Engineer: The target is a DUF413 domain-containing protein from Gammaproteobacteria: MSETAFRQGKKRFFDTKKFPRGFAKSGDFTLAEEDILTRYGDTMLGLESGELQPENADEEHFLKVLANPELAENKLEKAWFVVGVIFNAIRLV

The starting antibody Fv, numbered sequentially along each chain, is: VH: EVQLVESGGGLVQPDGSLRLSCAVSGYIITSNDNLNWIRQTPGKGLEWVASVYGPDYTNYNPSVKGRITISRDGSKNTFYLQMNSLRAEDTAVYYCAKSLIRYGLYWLAVWGQGTLVTVSS VL: DIQLTQSPSSLSASVGDRVTITCRASKSISEYGRNNLNWYQQKPGRAPKLLIYAVDELQSGVPSRFSGSGSGTHFTLTISSLQPEDFATYYCQQYSYGSWTFGQGTKVEIK

Here is the predicted structure of the unmutated complex.
Amino acid sequence: MSETAFRQGKKRFFDTKKFPRGFAKSGDFTLAEEDILTRYGDTMLGLESGELQPENADEEHFLKVLANPELAENKLEKAWFVVGVIFNAIRLV
Amino acid sequence: EVQLVESGGGLVQPDGSLRLSCAVSGYIITSNDNLNWIRQTPGKGLEWVASVYGPDYTNYNPSVKGRITISRDGSKNTFYLQMNSLRAEDTAVYYCAKSLIRYGLYWLAVWGQGTLVTVSS
Amino acid sequence: DIQLTQSPSSLSASVGDRVTITCRASKSISEYGRNNLNWYQQKPGRAPKLLIYAVDELQSGVPSRFSGSGSGTHFTLTISSLQPEDFATYYCQQYSYGSWTFGQGTKVEIK
Repeated sequence: MSETAFRQGKKRFFDTKKFPRGFAKSGDFTLAEEDILTRYGDTMLGLESGELQPENADEEHFLKVLANPELAENKLEKAWFVVGVIFNAIRLV
Repeated sequence: EVQLVESGGGLVQPDGSLRLSCAVSGYIITSNDNLNWIRQTPGKGLEWVASVYGPDYTNYNPSVKGRITISRDGSKNTFYLQMNSLRAEDTAVYYCAKSLIRYGLYWLAVWGQGTLVTVSS
Repeated sequence: DIQLTQSPSSLSASVGDRVTITCRASKSISEYGRNNLNWYQQKPGRAPKLLIYAVDELQSGVPSRFSGSGSGTHFTLTISSLQPEDFATYYCQQYSYGSWTFGQGTKVEIK
């Protein structure tokens, strides 16, 4: 994890619309995933939206993984897709 | 406020070439911007043609068999679709569309009005 | 290669009717458990307009009478009470495995 050139966000990342009590209290994420999302999520969102430009090979690879998730190589990239899973997961009663 | 305007359509002979433009307004395009070309034939549905997702990642519908190249020119705030070796089956209205992305989920949020390409026989 | 088949291909309905359109994928479009399935409305002479993204998320400005559901290979668009402005063609669309696929469309006409 600490070996990535991926920029940490300038602030901790939250998604208050989908996770009003935060990622940790949702019960949907591992500790490692929650740490990744909190530390890198703002940057990942900025790269996704185009508000940030990639500054290194890790960030450029992340953009390729967004278009084709089969290219995912590391926990940072995979953690982002876990949010997408929760975002539209089947809800069992 | 984001707007896309296609241009460059028209009548072209078989085996001819044509370059379509997608002019972007409302923001300045960047190297990691995405753009998609979608076409629609009369009486048929929508067909994806080509996409660019970043500085070195493009993807094409196999049906266009390497005859088509998508590109961008940041100085003109414009994306292009270069179409070569045109065939009658390429006759369609061509739309450009910008996707929005969230958590790796994609949807086509903004569409241009379309430009008609007619390949005469 | 994923194909999307909509049912029905066309329908006639009256204002106030409940309308249900289905979209079936030739194989599961759940990519890492995510369903990248969207719905568009297109009126004659106009470009498609986004209605629903990510299966069930309503686009801003779209009336709440529109809703989506489904997963895997079966997805549904529902209009709870059809209005005059809803007579149009509706398309489902997926993005998985690096490519976009559209359904053939469902035309909703006035009865």

How does it sit?

Analyst: Heavy-chain CDR-H3 lies at the centre, with Tyr103 against the target's Phe13, Trp80, Val83 and Phe87, and Arg102 in a salt bridge with the target's Asp15. Heavy-chain CDR-H1 hydrogen-bonds around the target's Gln53. Light-chain loops cover the target's Pro69 and the stretch from Phe81 to Asn88. All structures and binding outcomes here are predictions from a modelled interface, not measurements.

Engineer: Tell me what arginine in place of heavy-chain Tyr103 does to affinity.

Analyst: Lowers it, in the prediction. Tyrosine hydrogen-bonds to the target's Asp15 while its ring fills a hydrophobic patch. Arginine forms a salt bridge with Asp15 and keeps the backbone bond to Glu48, but loses Phe13, Trp80 and Phe87, and the pose shifts. The charge pair apparently cannot replace the ring.

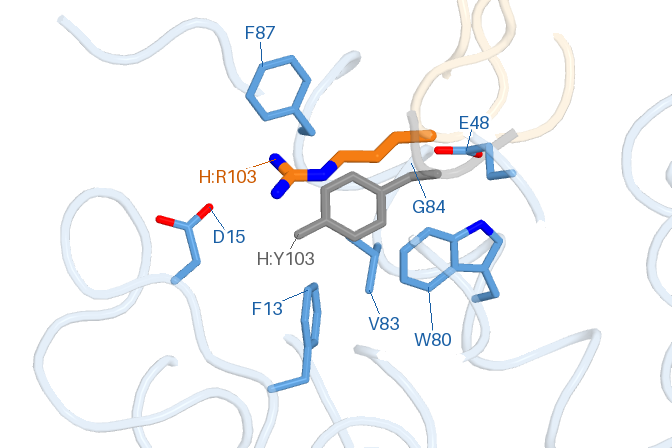
Arginine (orange) in place of heavy-chain Tyr103 (gray), with target residues including Phe13, Asp15, Trp80 and Phe87 in blue. Dashes in these pictures mark polar contacts in a single prediction; the description keeps to bonds found in a majority of the models.

Engineer: Is alanine in place of heavy-chain Ser31, with leucine in place of heavy-chain Tyr57, harmful or helpful?

Analyst: Neither, by the prediction. In CDR-H1, alanine gives up serine's hydrogen bonds to the target's Gln53. In CDR-H2, leucine rests against the target's Lys64, where tyrosine met Ala67. The old contacts may be dispensable, or the mutations may offset each other.

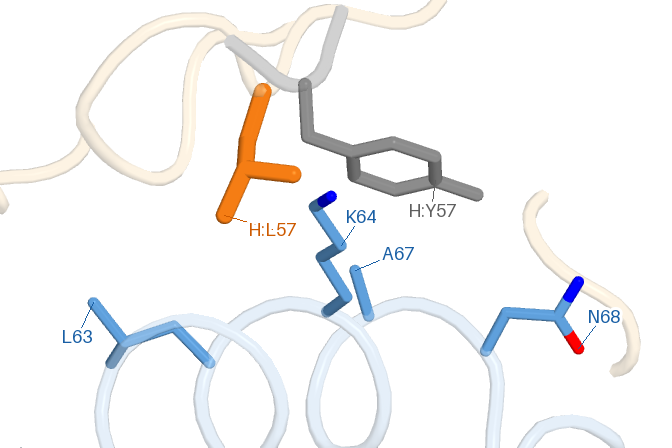
Leucine in place of heavy-chain Tyr57, with target Leu63, Lys64, Ala67 and Asn68.

Engineer: If we introduced glutamate in place of heavy-chain Asn32, should we expect improvement?

Analyst: No, expect a steep decline, with no reliable pose. Asparagine hydrogen-bonds to the target's Gln53 and the backbone of Leu47 and Leu52, nestling against Pro54 and Leu63. Glutamate is longer, charged and unable to donate hydrogen bonds, which probably spoils that fit.

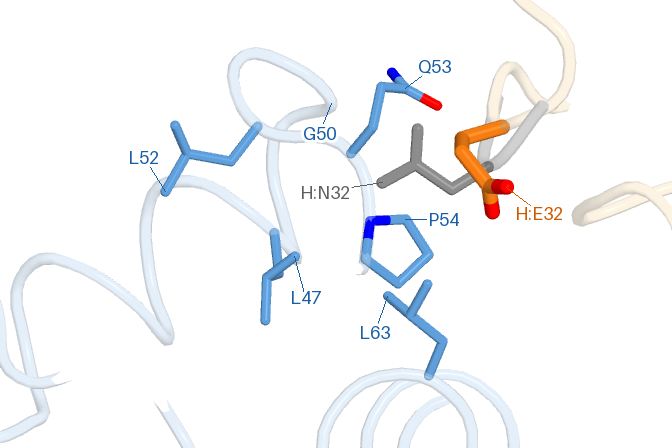
Glutamate in place of heavy-chain Asn32, with target Leu47, Leu52, Gln53 and Leu63.

Engineer: What does leucine in place of light-chain Gly33, with threonine in place of light-chain Ser99, do to affinity?

Analyst: Leaves it about unchanged, as modelled. In CDR-L1, glycine grazes the target's Val85, whereas leucine reaches Pro69. Neither residue at light-chain position 99 holds a lasting contact. Nearby, light-chain Asn35 trades a hydrogen bond with the target's Asn88 for one with Gly84, so contacts move without evident gain.

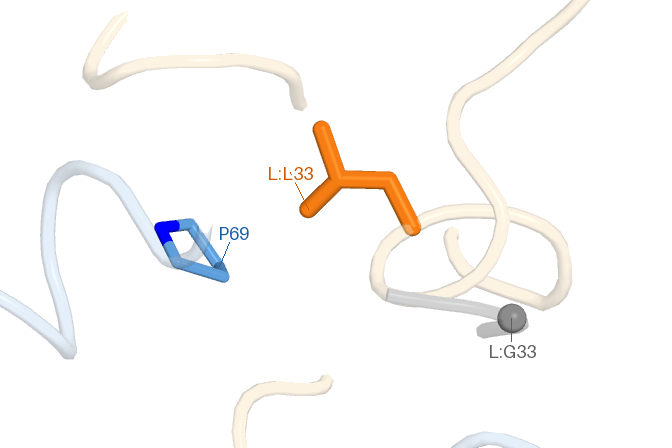
Leucine in place of light-chain Gly33 beside target Pro69, with the old binder laid onto the new pose.

Engineer: Is proline in place of heavy-chain Tyr103 harmful or helpful?

Analyst: Very harmful, the prediction suggests, and the variant finds no convincing placement. Proline lacks the aromatic ring, the hydroxyl that bonds to the target's Asp15, and a backbone NH. It may also bend CDR-H3 away from the target's Glu48.

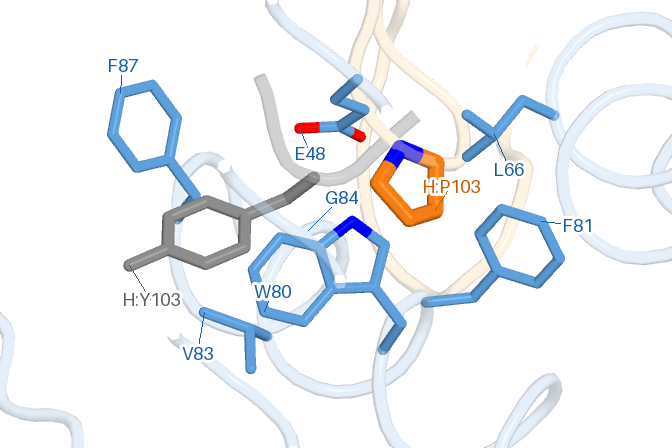
Proline in place of heavy-chain Tyr103, laid onto the earlier pose, with target Glu48, Trp80, Val83 and Phe87.

Engineer: Should we expect alanine in place of light-chain Val55 to improve the binder?

Analyst: No, expect a large decline, with no dependable pose. This CDR-L2 valine only brushes the target's Asn88, so its contacts don't explain the result. Its branched side chain may support the surrounding loops.

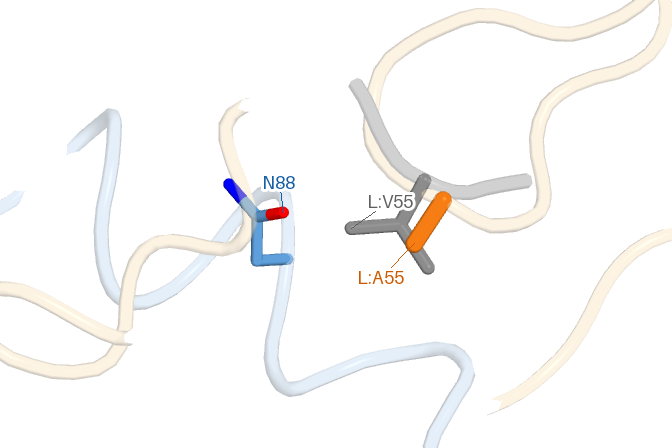
Alanine in place of light-chain Val55, with target Asn88.

Engineer: Tell me what phenylalanine in place of heavy-chain Tyr106 does to affinity.

Analyst: Leaves predicted affinity about the same. Removing the hydroxyl from this CDR-H3 residue costs a hydrogen bond to the backbone of the target's Leu66, but the ring still lies against that leucine. Heavy-chain Tyr53 also picks up the target's Leu63. The hydroxyl seems expendable, and the starting design remains the best so far.

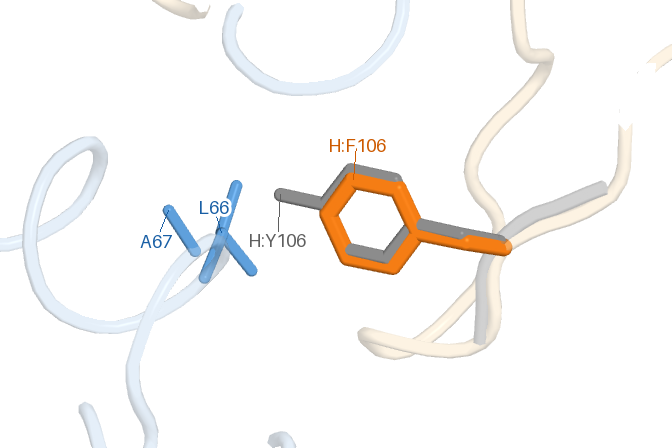
Phenylalanine in place of heavy-chain Tyr106, with target Leu66 and Ala67.

Engineer: Is alanine in place of light-chain Gly33 harmful or helpful?

Analyst: Helpful, apparently: predicted binding improves, and we carry it forward. Glycine skims the target's Val85, and alanine makes no consistent contact. Light-chain Tyr97 gains the target's Pro69 while light-chain Tyr32 loses Glu70, which hardly explains the gain. A small methyl group might steady CDR-L1, though the variant with bulkier leucine here showed no benefit.

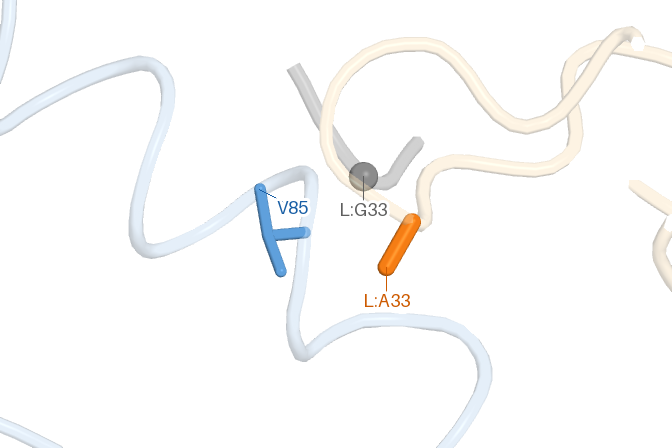
Alanine in place of light-chain Gly33, with target Val85.

Engineer: If we introduced glutamine in place of heavy-chain Leu105, should we expect improvement?

Analyst: No, expect no meaningful change. This CDR-H3 leucine leans on the target's Phe87, while glutamine settles against Gly84 in the neighbouring helix. The position seems to tolerate a flexible polar side chain.

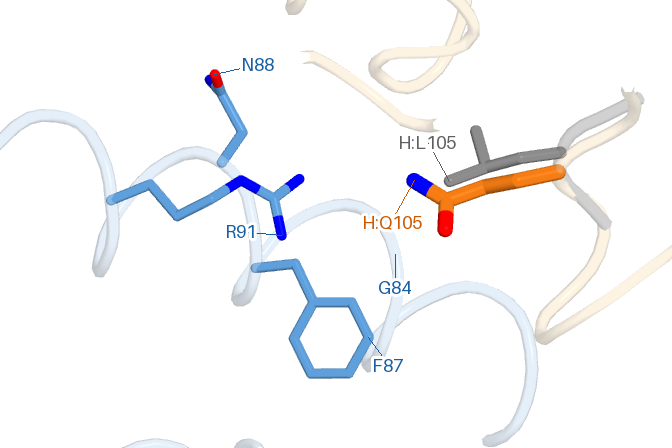
Glutamine in place of heavy-chain Leu105, with target Gly84, Phe87, Asn88 and Arg91.

Engineer: What does tryptophan in place of light-chain Tyr97 do to affinity?

Analyst: Leaves it essentially unchanged in the prediction. This CDR-L3 tyrosine touches the target's Pro69 and Glu70, and tryptophan retains only Pro69. Either ring can lie against a proline, and the larger one finds nothing extra.

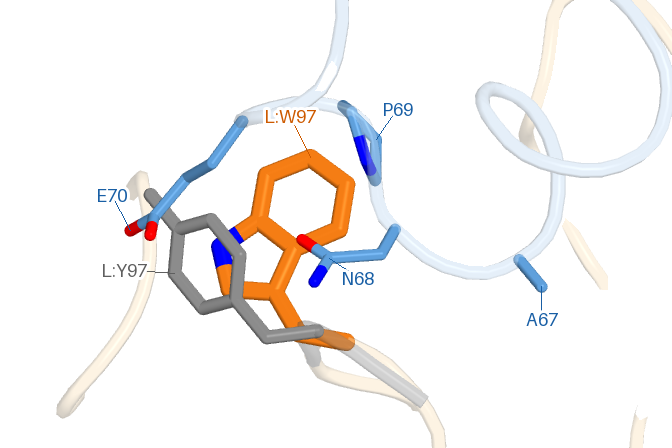
Tryptophan in place of light-chain Tyr97, with target Pro69 and Glu70.

Engineer: Is phenylalanine in place of heavy-chain Leu105 harmful or helpful?

Analyst: Harmful, as modelled. Phenylalanine keeps leucine's contact with the target's Phe87 and adds Gly84 and Asn88, but heavy-chain Tyr103 loses Phe87. A rigid, bulky ring may crowd a space that flexible leucine and glutamine can fit, despite touching more of the target.

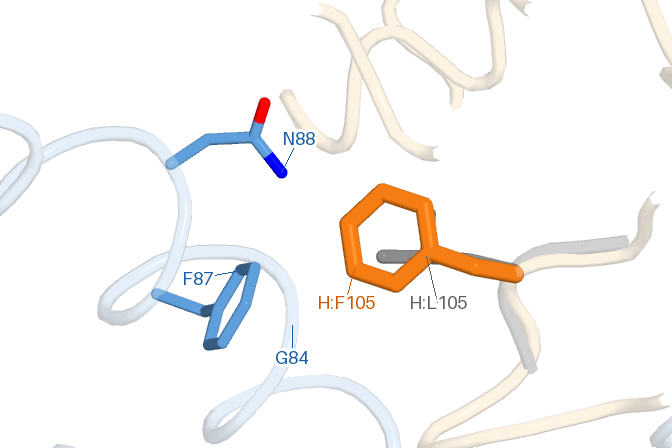
Phenylalanine in place of heavy-chain Leu105, with target Gly84, Phe87 and Asn88.

Engineer: With light-chain Ala33 present, should we expect phenylalanine in place of heavy-chain Tyr106 to improve the binder?

Analyst: Yes, improvement is expected, and it joins the best design so far. Here tyrosine touches the target's Leu66 and Ala67 and hydrogen-bonds to Ala67's backbone. Phenylalanine keeps only Leu66, but heavy-chain Tyr53 gains the target's Leu63 and Leu66, and heavy-chain Asn32 bonds to Leu47's backbone. Losing the hydroxyl may let neighbours settle closer. The same mutation was neutral earlier, so its benefit appears to depend on context.

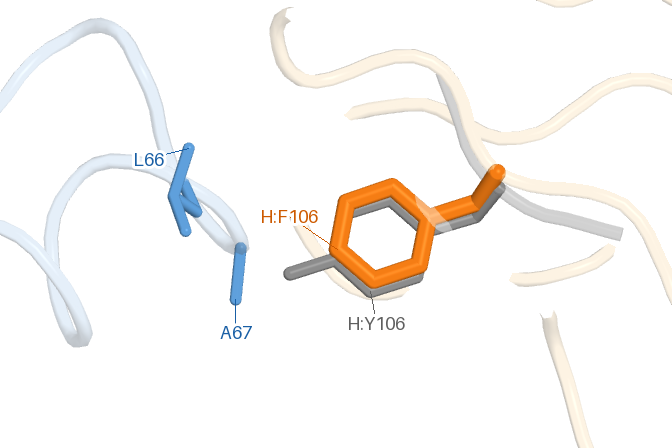
Phenylalanine in place of heavy-chain Tyr106, with target Leu66 and Ala67.

Engineer: Tell me what glutamine in place of heavy-chain Arg102, with serine in place of heavy-chain Gly104, does to affinity.

Analyst: Lowers it sharply, in the prediction. Neutral glutamine loses arginine's salt bridge with the target's Asp15 and its contact with Leu45. Serine keeps glycine's backbone bond to the target's Glu48 and adds Phe81, while light-chain Asn35 loses its bonds to Gly84 and Val85. The missing charge or crowding by serine could be responsible, and this variant cannot separate them.

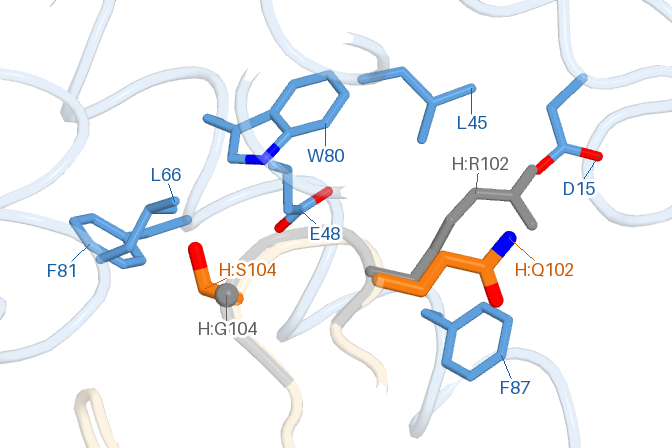
Glutamine in place of heavy-chain Arg102 and serine in place of heavy-chain Gly104, with target Asp15, Leu45, Glu48 and Phe81.

Engineer: Is glutamate in place of heavy-chain Ser31, with aspartate in place of heavy-chain Tyr103, harmful or helpful?

Analyst: Strongly harmful by prediction, with no trustworthy pose. Serine's hydrogen bond to the target's Gln53 is at stake, and aspartate removes the central ring while bringing negative charge near the target's Asp15 and Glu48. The other Tyr103 variants make aspartate the likelier cause, though glutamate may contribute.

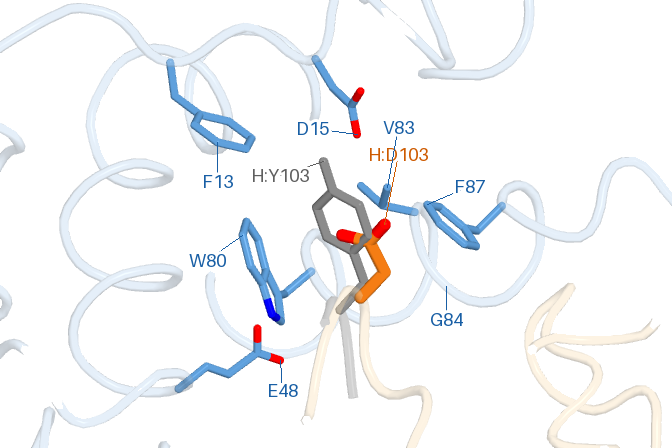
Aspartate in place of heavy-chain Tyr103, laid onto the earlier pose, with target Phe13, Asp15, Glu48 and Trp80.

Engineer: If we introduced tryptophan in place of heavy-chain Gly54, should we expect improvement?

Analyst: Yes, improvement is expected, and we keep it. This CDR-H2 glycine makes no lasting contact, whereas tryptophan spreads over the target's Pro54, Glu60, Leu63 and Lys64. Heavy-chain Tyr53 gives up Leu63, and light-chain Asp56 gains a salt bridge with the target's Lys18. The broad ring probably helps by covering nonpolar surface, including the carbon stems of those charged residues.

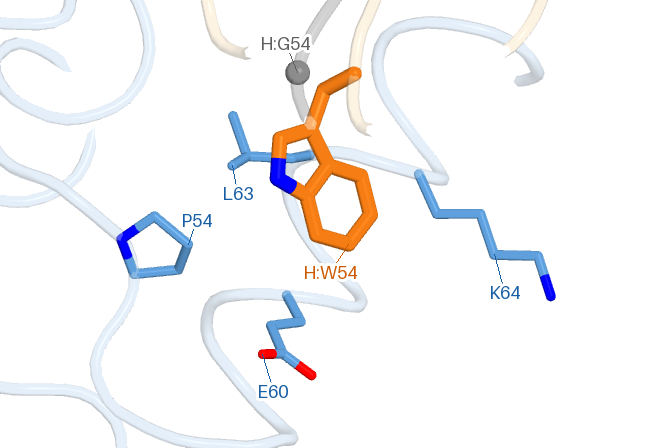
Tryptophan in place of heavy-chain Gly54, with target Pro54, Glu60, Leu63 and Lys64.

Engineer: What does glutamine in place of heavy-chain Leu105, with lysine in place of light-chain Tyr32, do to affinity?

Analyst: Raises it, as modelled, and both are carried forward. Leucine touches the target's Gly84 and Phe87; glutamine stays against Gly84 and hydrogen-bonds to its backbone. Lysine lightly meets the target's Pro69 and Glu70, where tyrosine had no stable contact. Light-chain Arg34 gains a salt bridge with the target's Glu73 and a bond to Val65's backbone, although heavy-chain Tyr103 loses Phe87. Glutamine alone was neutral in an earlier design and lysine is untested alone, so the credit belongs to the pair.

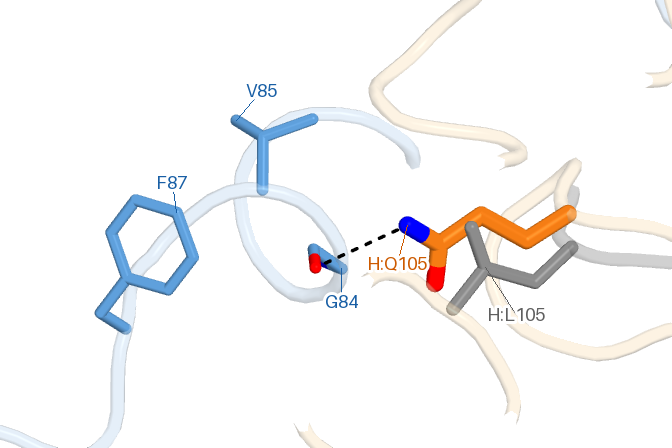
Glutamine in place of heavy-chain Leu105, with target Gly84, Val85 and Phe87.

Engineer: Is lysine in place of heavy-chain Asn32 harmful or helpful?

Analyst: Very harmful, according to the prediction. Lysine forms a salt bridge with the target's Glu51 but abandons asparagine's bonds to Leu47, Leu52 and Gln53. The pose shifts, and heavy-chain Trp54 loses the target's Pro54, Glu60 and Lys64. Since longer side chains of either charge fare badly, the site seems to need a compact, neutral amide.

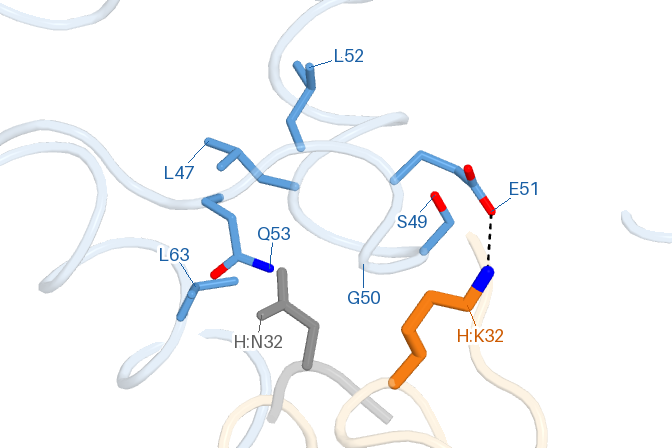
Lysine in place of heavy-chain Asn32, with target Leu47, Glu51, Leu52 and Gln53.

Engineer: Which design is best overall?

Analyst: The one with heavy-chain Trp54, Gln105 and Phe106 and light-chain Lys32 and Ala33. It has a confidently modelled interface and is predicted to bind far better than the start: VH: EVQLVESGGGLVQPDGSLRLSCAVSGYIITSNDNLNWIRQTPGKGLEWVASVYWPDYTNYNPSVKGRITISRDGSKNTFYLQMNSLRAEDTAVYYCAKSLIRYGQFWLAVWGQGTLVTVSS VL: DIQLTQSPSSLSASVGDRVTITCRASKSISEKARNNLNWYQQKPGRAPKLLIYAVDELQSGVPSRFSGSGSGTHFTLTISSLQPEDFATYYCQQYSYGSWTFGQGTKVEIK

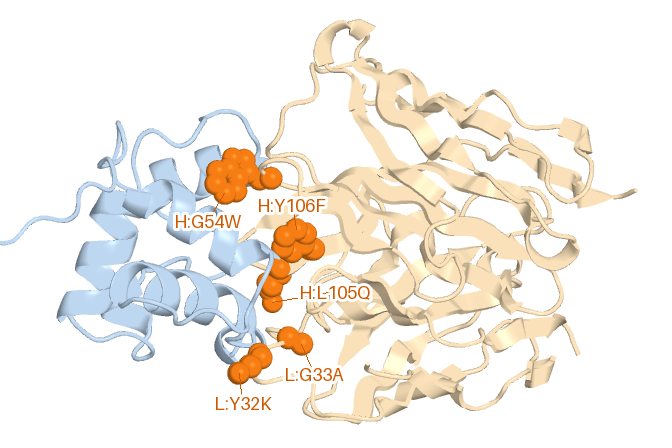
The final complex, with the target pale blue, the binder pale orange and the changed side chains as orange spheres.

Engineer: What does this target want from a binder?

Analyst: The predictions favor heavy-chain Tyr103 as the anchor, with its ring against the target's Phe13, Trp80 and Val83 and a hydrogen bond to Asp15. They favor keeping heavy-chain Arg102 and Gly104 beside it, facing the target's Asp15 and Glu48. On the heavy chain they also favor asparagine's short amide at 32, a broad ring at 54 over the target's Pro54 and Leu63, and a nonpolar ring at 106 against its Leu66. On the light chain they favor small alanine at 33, valine at 55, and lysine at 32 when paired with heavy-chain Gln105.

They argue against charge or proline at heavy-chain 103, long charged side chains at heavy-chain 32, phenylalanine at heavy-chain 105, and trimming light-chain Val55. At both heavy-chain 32 and 103, a new salt bridge is predicted to be a poor trade for the close fit it displaces.